Binding a Loop-Rich Surface of Nucleoside 2-Deoxyribosyltransferase

The surface that this minibinder covers on nucleoside 2-deoxyribosyltransferase from Lactobacillaceae consists largely of loops and neighboring helices. It displays aromatic rings, prolines and accessible backbone groups, interspersed with charged side chains.

Target sequence: MLIYNGGDMLSVATQAQKAKENAQLRAMGFEVWSPQEDKEINDKQHQTQESNDHLAELIFEHDTIGMEEADIIIFEVANTNVGTCVEIGQMAQRMRNKAFFPPIYFHSYDIRRTNIPETGDRRSTSINQYLYGAILSLNPKGIQTWDEIVEEVERWL

Starting binder: MNYEDMSFEELVDYVNANEAELSPEDRQIILDILFEMYIELGGKDPDLREAAWEVIHRLQMALR

The predicted pose of the binder on its target:
């Protein structure tokens, strides 16, 4: 059973957190598709001249294939993770085209808050409303903690 | 059984009560109907939508 573990991986801390998540999911018995582990995209030693010339197209193609093949999808979400926002939009459109979609779960690395959206004039960070609408369309539970997601995906084994 | 004549709530309740006895063919028919109704429901009735989401994905996993 294959899990696509998505999210923005542009920092050392984020990459370290994703590596721990991938190891945990594999220890549970899942196969994991993780964009940061794609050596053709992310490791210069394994890149060809052709892959370097078309890197943006390869990133999009490989991550799209991963989402198409996955049995379960997990997204780390943030307003600033523009690549992940595109991926969520791809899945929302797939659902609206009446294609079947796997169980999709969402979590956030924003340690200050776990409930989105926030209301009122005192909010300092929140998920963009359009993005949150797409999230809720794909999973009515919205944004969950990583531990809640792990508990839910274990049901599919 | 004529699943197209059942309401969304009735179909969710029917699957929860009878899931172990459903043929693969019936599972696929119900899955297609529930999925279309899930999309049409949108943000209305969050509790039903969550219950339907669970049933949809249980049927999907059983058919893999």
């Amino acid at each position: 059973m294959l899990i696509y573990n998505g999210g923005d991986m542009l920092s050392v801390a984020t990459q370290a957190q994703k590596a721990k998540e991938n190891a945990q999911l594999r220890a549970m018995g899942f196969e994991v598709w993780s964009p940061q582990e794609d050596k053709e995209i992310n490791d210069k030693q394994h890149q060809t001249q052709e892959s370097n010339d078309h890197l943006a197209e390869l990133i999009f193609e490989h991550d799209t294939i991963g989402m198409e093949e996955a049995d379960i999808i997990i997204f780390e979400v943030a307003n600033t993770n523009v690549g992940t926002c595109v991926e969520i939009g791809q899945m929302a459109q797939r659902m609206r085209n009446k294609a079947f979609f796997p169980p999709i779960y969402f979590h956030s690395y924003d340690i200050r808050r776990t409930n989105i959206p926030e209301t009122g004039d005192r909010r300092s960070t929140s998920i963009n409303q359009y993005l949150y609408g797409a999230i809720l369309s794909l999973n009515p539970k919205g944004i969950q903690t990583w531990d809640e997601i792990v508990e839910e995906v274990e049901r599919w084994l | 059984m004529n699943y197209e004549d059942m309401s969304f709530e009735e179909l969710v309740d029917y699957v929860n009560a009878n899931e172990a006895e459903l043929s693969p063919e019936d599972r696929q028919i119900i899955l297609d109907i529930l999925f279309e109704m899930y999309i049409e429901l949108g943000g209305k009735d969050p509790d039903l939508r969550e219950a339907a989401w669970e049933v949809i994905h249980r049927l999907q996993m059983a058919l893999r």

The binder's second helix lies against target M95 and the loop from K98 to F101. Its third helix runs past target P140 and K141 toward P103 and W156, and its tail reaches target D71. The binder ends at position 64, so all higher numbers belong to the target.

Both the structures and the effects on binding are computed estimates, untested by experiment. Each mutant is made from and compared with the incumbent, the best design so far, and its substitutions carry forward only if it takes that place.

1. E36->A, Y38->R and E50->P together are predicted to impair binding severely. A36 gives up the salt bridge to target K98. R38 retains a hydrogen bond to the target's S137 backbone but loses the tyrosine's packing on P140, which P50 only grazes. Proline may also strain the third helix, although the three effects cannot be separated.

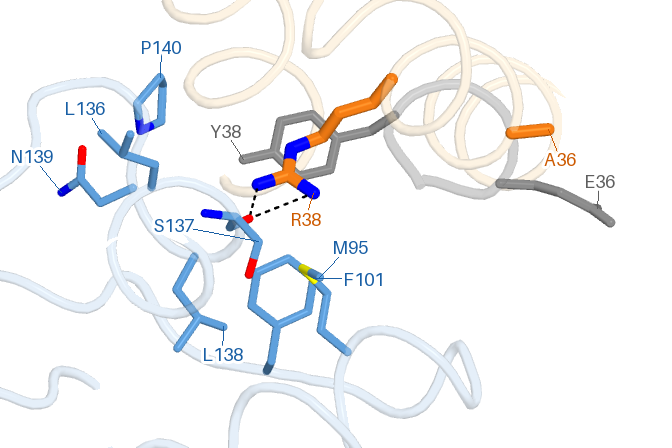
Y38->R and E36->A near target M95, S137 and P140, with old side chains gray, new ones orange and target residues blue. Each close-up shows one of several predicted models, with close polar atoms joined by dashes; a bond that most other predictions lack is treated as absent in the text.

2. The mutant with H57->M, M61->N and R64->F is predicted to bind far more weakly. M57 preserves the histidine's packing but not its hydrogen bond to the backbone of target F101. N61 loses target P103, and F64 trades the D71 salt bridge for contact with F100. Nonpolar contact apparently fails to make up for these losses.

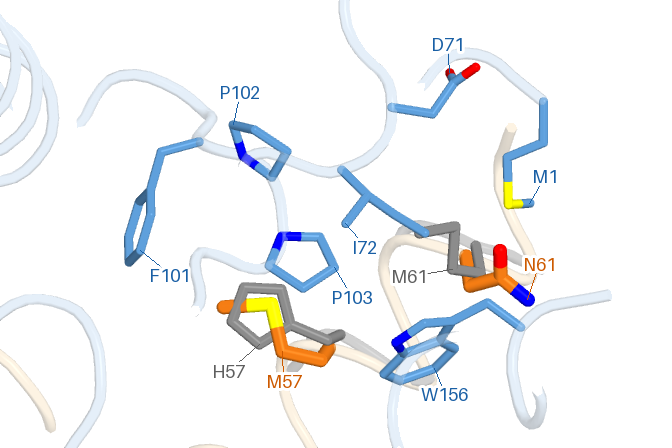
H57->M and M61->N beside target F101, P103 and W156.

3. Combining I39->E with W53->N is predicted to impair binding greatly. N53 still hydrogen-bonds to the target's L138 backbone and meets P140, but cannot span P103, Y105 and N139 as the indole does. E39 hardly reaches target M95, and binder F35 and H57 also lose packing. The hydrogen bond seems insufficient without nonpolar coverage around it.

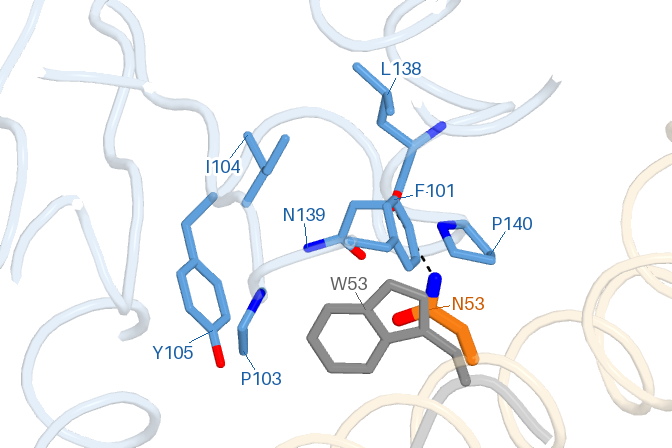
W53->N among target P103, Y105, L138 and P140.

4. With L34->T, F35->M and M61->F, the binder is predicted to bind more tightly, and this mutant becomes the incumbent. F61 keeps target P103 and W156 and extends to D71. M35 covers less than phenylalanine but retains M95 and F101, while binder Y38 and I39 gain M95 and R96, respectively. Position 34 has no lasting target contact. The ring at 61 plausibly suits its proline and tryptophan neighbors, but cannot be credited alone.

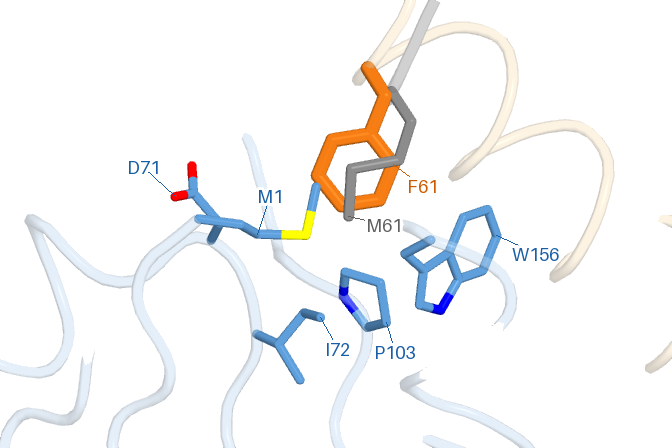
M61->F beside target D71, P103 and W156.

5. Weaker binding is predicted for E36->L, H57->F and R58->N. L36 rests on target K98, and N58 stays against W156. F57 packs where histidine does but, lacking ring nitrogens, forfeits the hydrogen bonds to the F101 and P102 backbone. Together with mutant 2, this suggests that position 57 needs polarity as well as bulk.

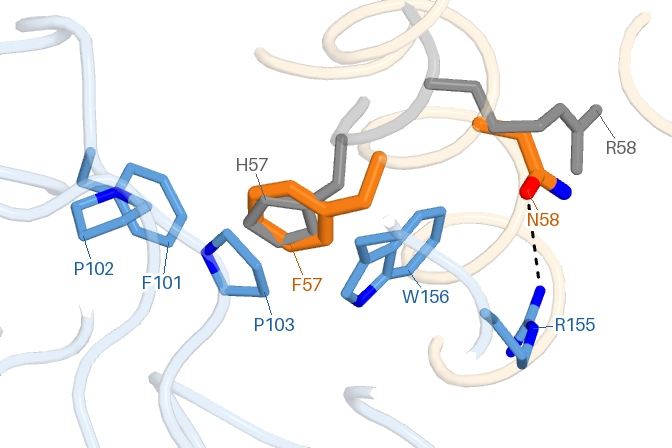
H57->F and R58->N near target F101, P102 and W156.

6. The substitutions R49->K, E54->A and F61->T are predicted to impair binding. K49 drops the hydrogen bond to the target's L136 backbone, and A54 cannot pair with R155. Small T61 withdraws from D71 and P103 and merely brushes W156. Lost charge pairing and reduced coverage may both contribute.

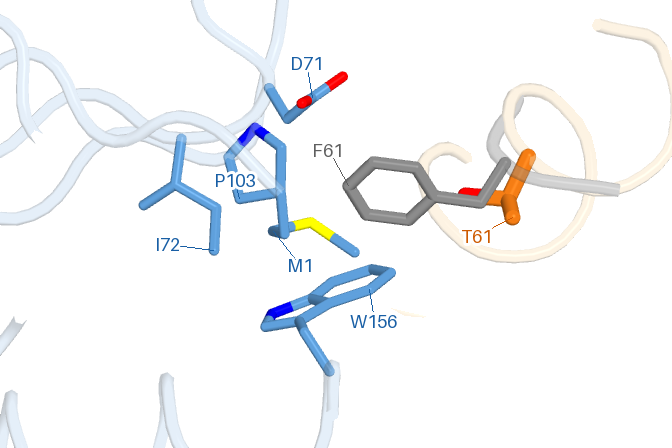
F61->T opposite target D71, P103 and W156.

7. Predicted binding is essentially unchanged by E36->F, R49->Q and E50->R, so the incumbent stays. Position 36 remains at the fringe of target K98. Q49 loses the L136 hydrogen bond and R50 leaves K141, but both still touch P140, and binder E54 regains a salt bridge to K141. Either these positions are tolerant or the changes offset each other.

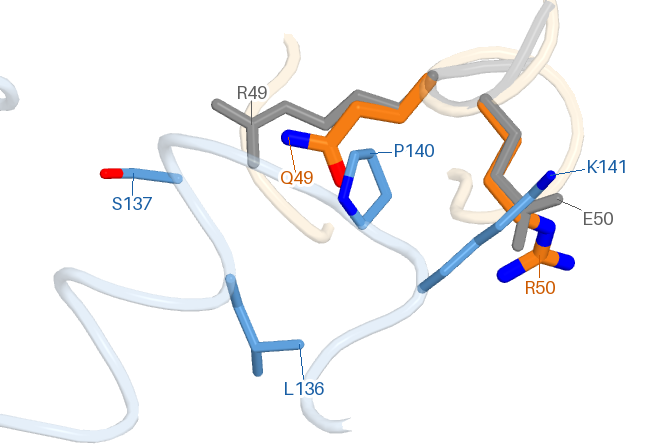
R49->Q and E50->R near target L136, P140 and K141.

8. The pair I39->L and Q60->E makes little difference to predicted binding and is not retained. Leucine meets target M95, R96 and K98 just as isoleucine does, consistent with their similar size. E60 loses F100 packing and the hydrogen bond to the F101 backbone, suggesting that glutamine's interactions here are dispensable.

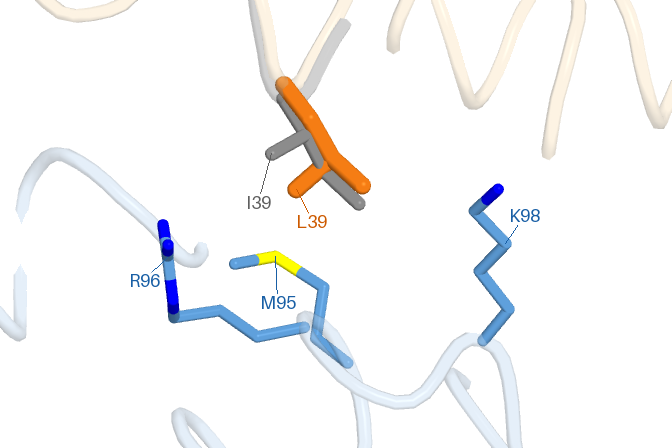
I39->L against target M95, R96 and K98.

9. A mutant carrying Q60->E and R64->F is predicted to bind more weakly. This time E60 preserves the glutamine's contacts, while F64 remains on target F100 but cannot form the salt bridge with D71. Since E60 is tolerated in mutant 8, removal of the terminal arginine is the likelier cause.

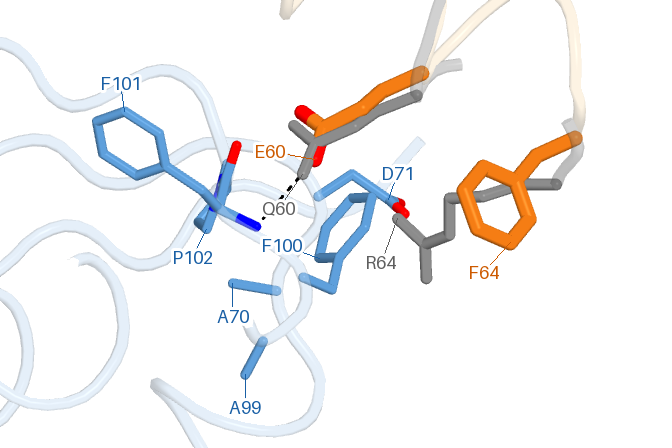
Q60->E and R64->F near target D71, F100 and F101.

10. E36->D, E50->V and Q60->Y are predicted to improve binding, and all three pass into a new incumbent. D36 forms a salt bridge with target K98, and V50 maintains packing on P140 and K141. Y60 gives up F100 and the backbone hydrogen bond to lie along F101, P102 and P103. Binder I56 also gains F101, and E54 pairs with K141. Aromatic rings often fit well against prolines, which may explain part of the shared gain.

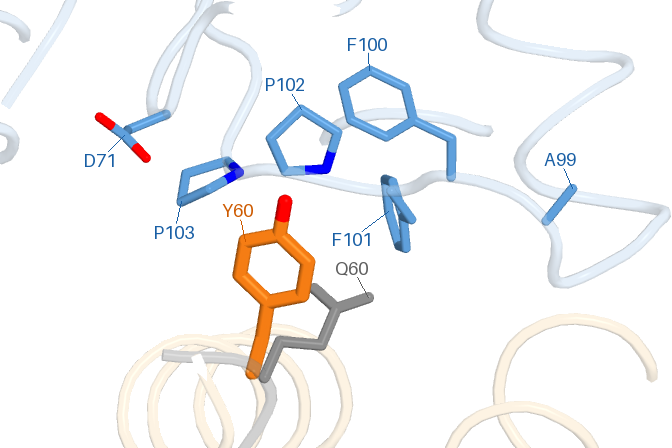
Q60->Y alongside target F101, P102 and P103.

11. Much weaker binding is predicted after D36->G, I39->V and E54->Q. Removing both carboxylates eliminates salt bridges to target K98, K141 and R155, and the shorter V39 no longer reaches K98. The basic residues of this surface probably need acidic partners, though glycine may also destabilize the binder's second helix.

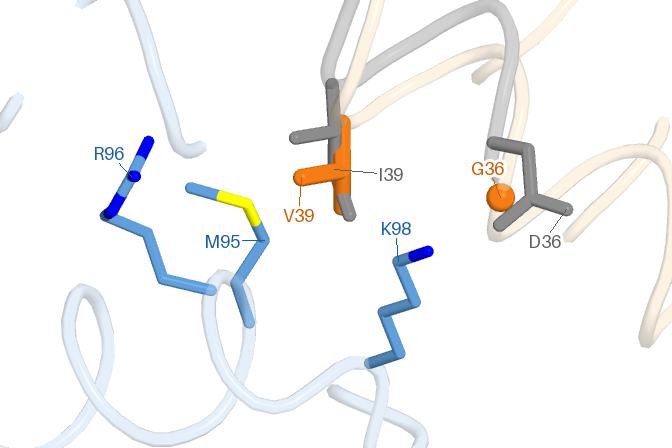
I39->V and D36->G beside target M95, R96 and K98.

12. Introducing E54->L, F61->A and R64->Y is predicted to impair binding sharply. L54 finds target W156 but abandons the K141 and R155 salt bridges. Neither A61 nor Y64 holds any stable contact, and the binder shifts on the target. Its C-terminal end appears to lose its anchorage around D71 and P103.

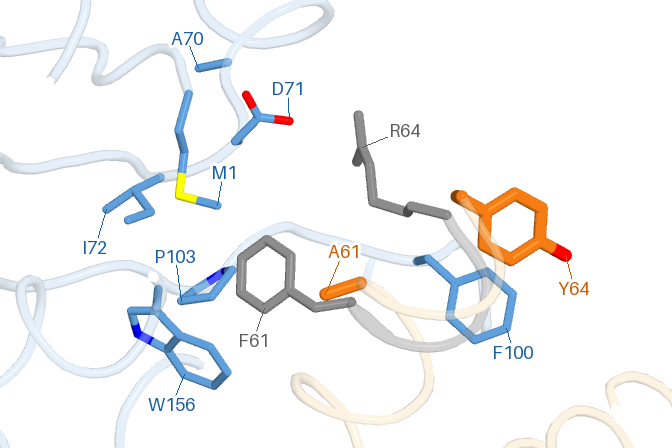
F61->A and R64->Y near target D71, P103 and W156.

13. With W53->T and H57->L, the binder is predicted to bind far more weakly. In the incumbent, both rings combine broad packing around target F101 and P103 with hydrogen bonds to the backbone. The mutant cannot be placed reliably on the target, so its contacts are unknown, but losing both rings plausibly removes the center of the interface.

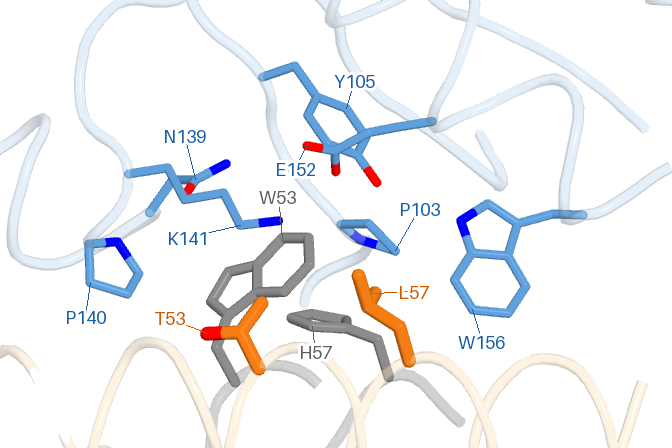
W53->T and H57->L with target P103, Y105, P140 and W156.

14. Y38->F, E54->M and I56->V cause a large drop in predicted binding. Without the hydroxyl, F38 keeps target M95, F101 and P140 but loses the hydrogen bond to S137. M54 replaces salt bridges with packing on R155 and W156, and V56 falls short of F101. Even conservative substitutions can thus remove specific interactions, though their costs are unresolved here.

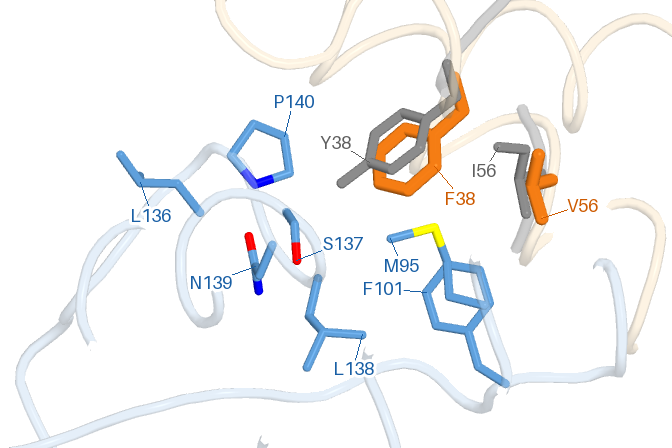
Y38->F and I56->V near target F101, S137 and P140.

15. The combination M35->A, R49->Y and R58->K is predicted to impair binding markedly. A35 is too short to engage target M95, K98 or F101. Y49 keeps P140 without the L136 hydrogen bond, and K58 keeps W156. Because that bond is lost without net penalty in mutant 7, truncation at 35 is the leading suspect.

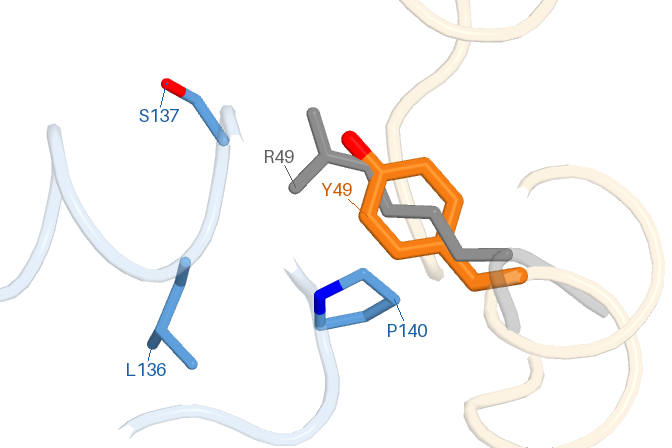
R49->Y beside target L136, S137 and P140.

16. The Y38->I and I39->V mutant is predicted to bind much more weakly. I38 loses all the tyrosine's contacts, including its hydrogen bond to target S137, and V39 only skims R96. Binder I56 and H57 also lose F101. These smaller side chains seem unable to bridge from the second helix to the target.

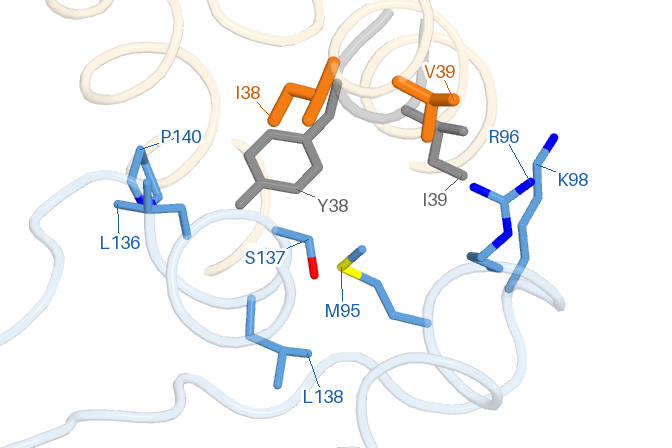
Y38->I and I39->V near target M95, R96 and S137.

17. L41->N with R49->Q is predicted to improve binding, making this mutant the incumbent. Position 41 has no persistent target contact before or after. Q49 retains target P140 but loses the L136 hydrogen bond, and binder Y38 sheds some packing. The contacts do not explain the gain.

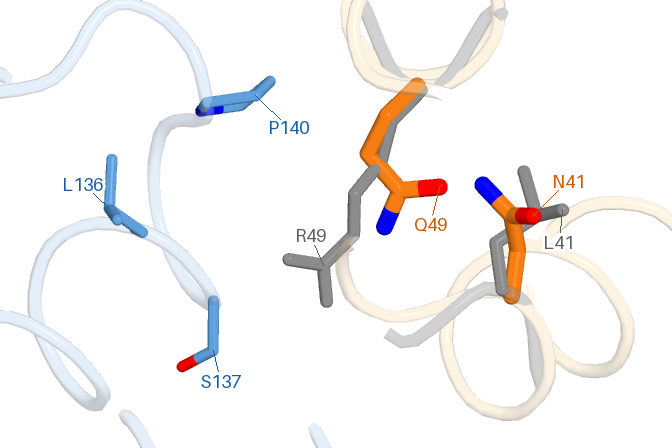
R49->Q and L41->N with target L136, S137 and P140.

Mutant 17 is the best design overall, with a confidently modeled interface, and is predicted to bind far more tightly than the start. It carries L34->T, F35->M, E36->D, L41->N, R49->Q, E50->V, Q60->Y and M61->F.

Final binder: MNYEDMSFEELVDYVNANEAELSPEDRQIILDITMDMYIENGGKDPDLQVAAWEVIHRLYFALR

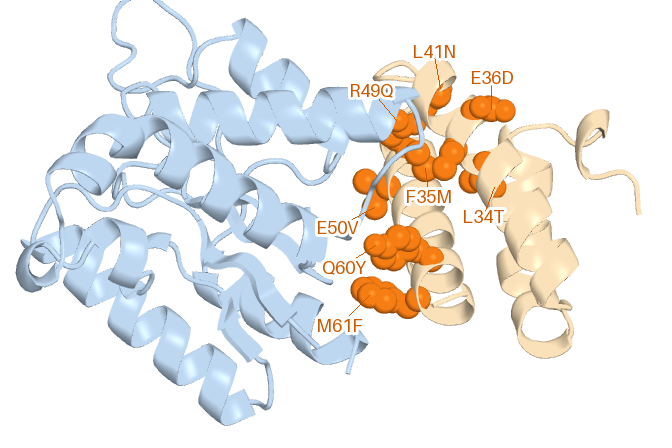
The final complex, with the target pale blue, the binder pale orange and side chains that differ from the start as orange spheres.

The predictions favor a binder that covers this target's rings while hydrogen-bonding to its backbone, although every preference is inferred from grouped substitutions. Binder Y38, W53 and H57 do both jobs. Around them, the favored design places aromatics at 60 and 61 against the target's P103 region, and substantial nonpolar side chains at 35, 39 and 56 against M95 or F101. Acids at 36 and 54 meet target K98, K141 and R155, while binder R64 pairs with D71. Positions 36, 49 and 50 appear comparatively tolerant. The changes to avoid are shrinking the packing residues, removing the hydrogen-bonding groups at 38 and 57, and neutralizing the charges at 54 and 64.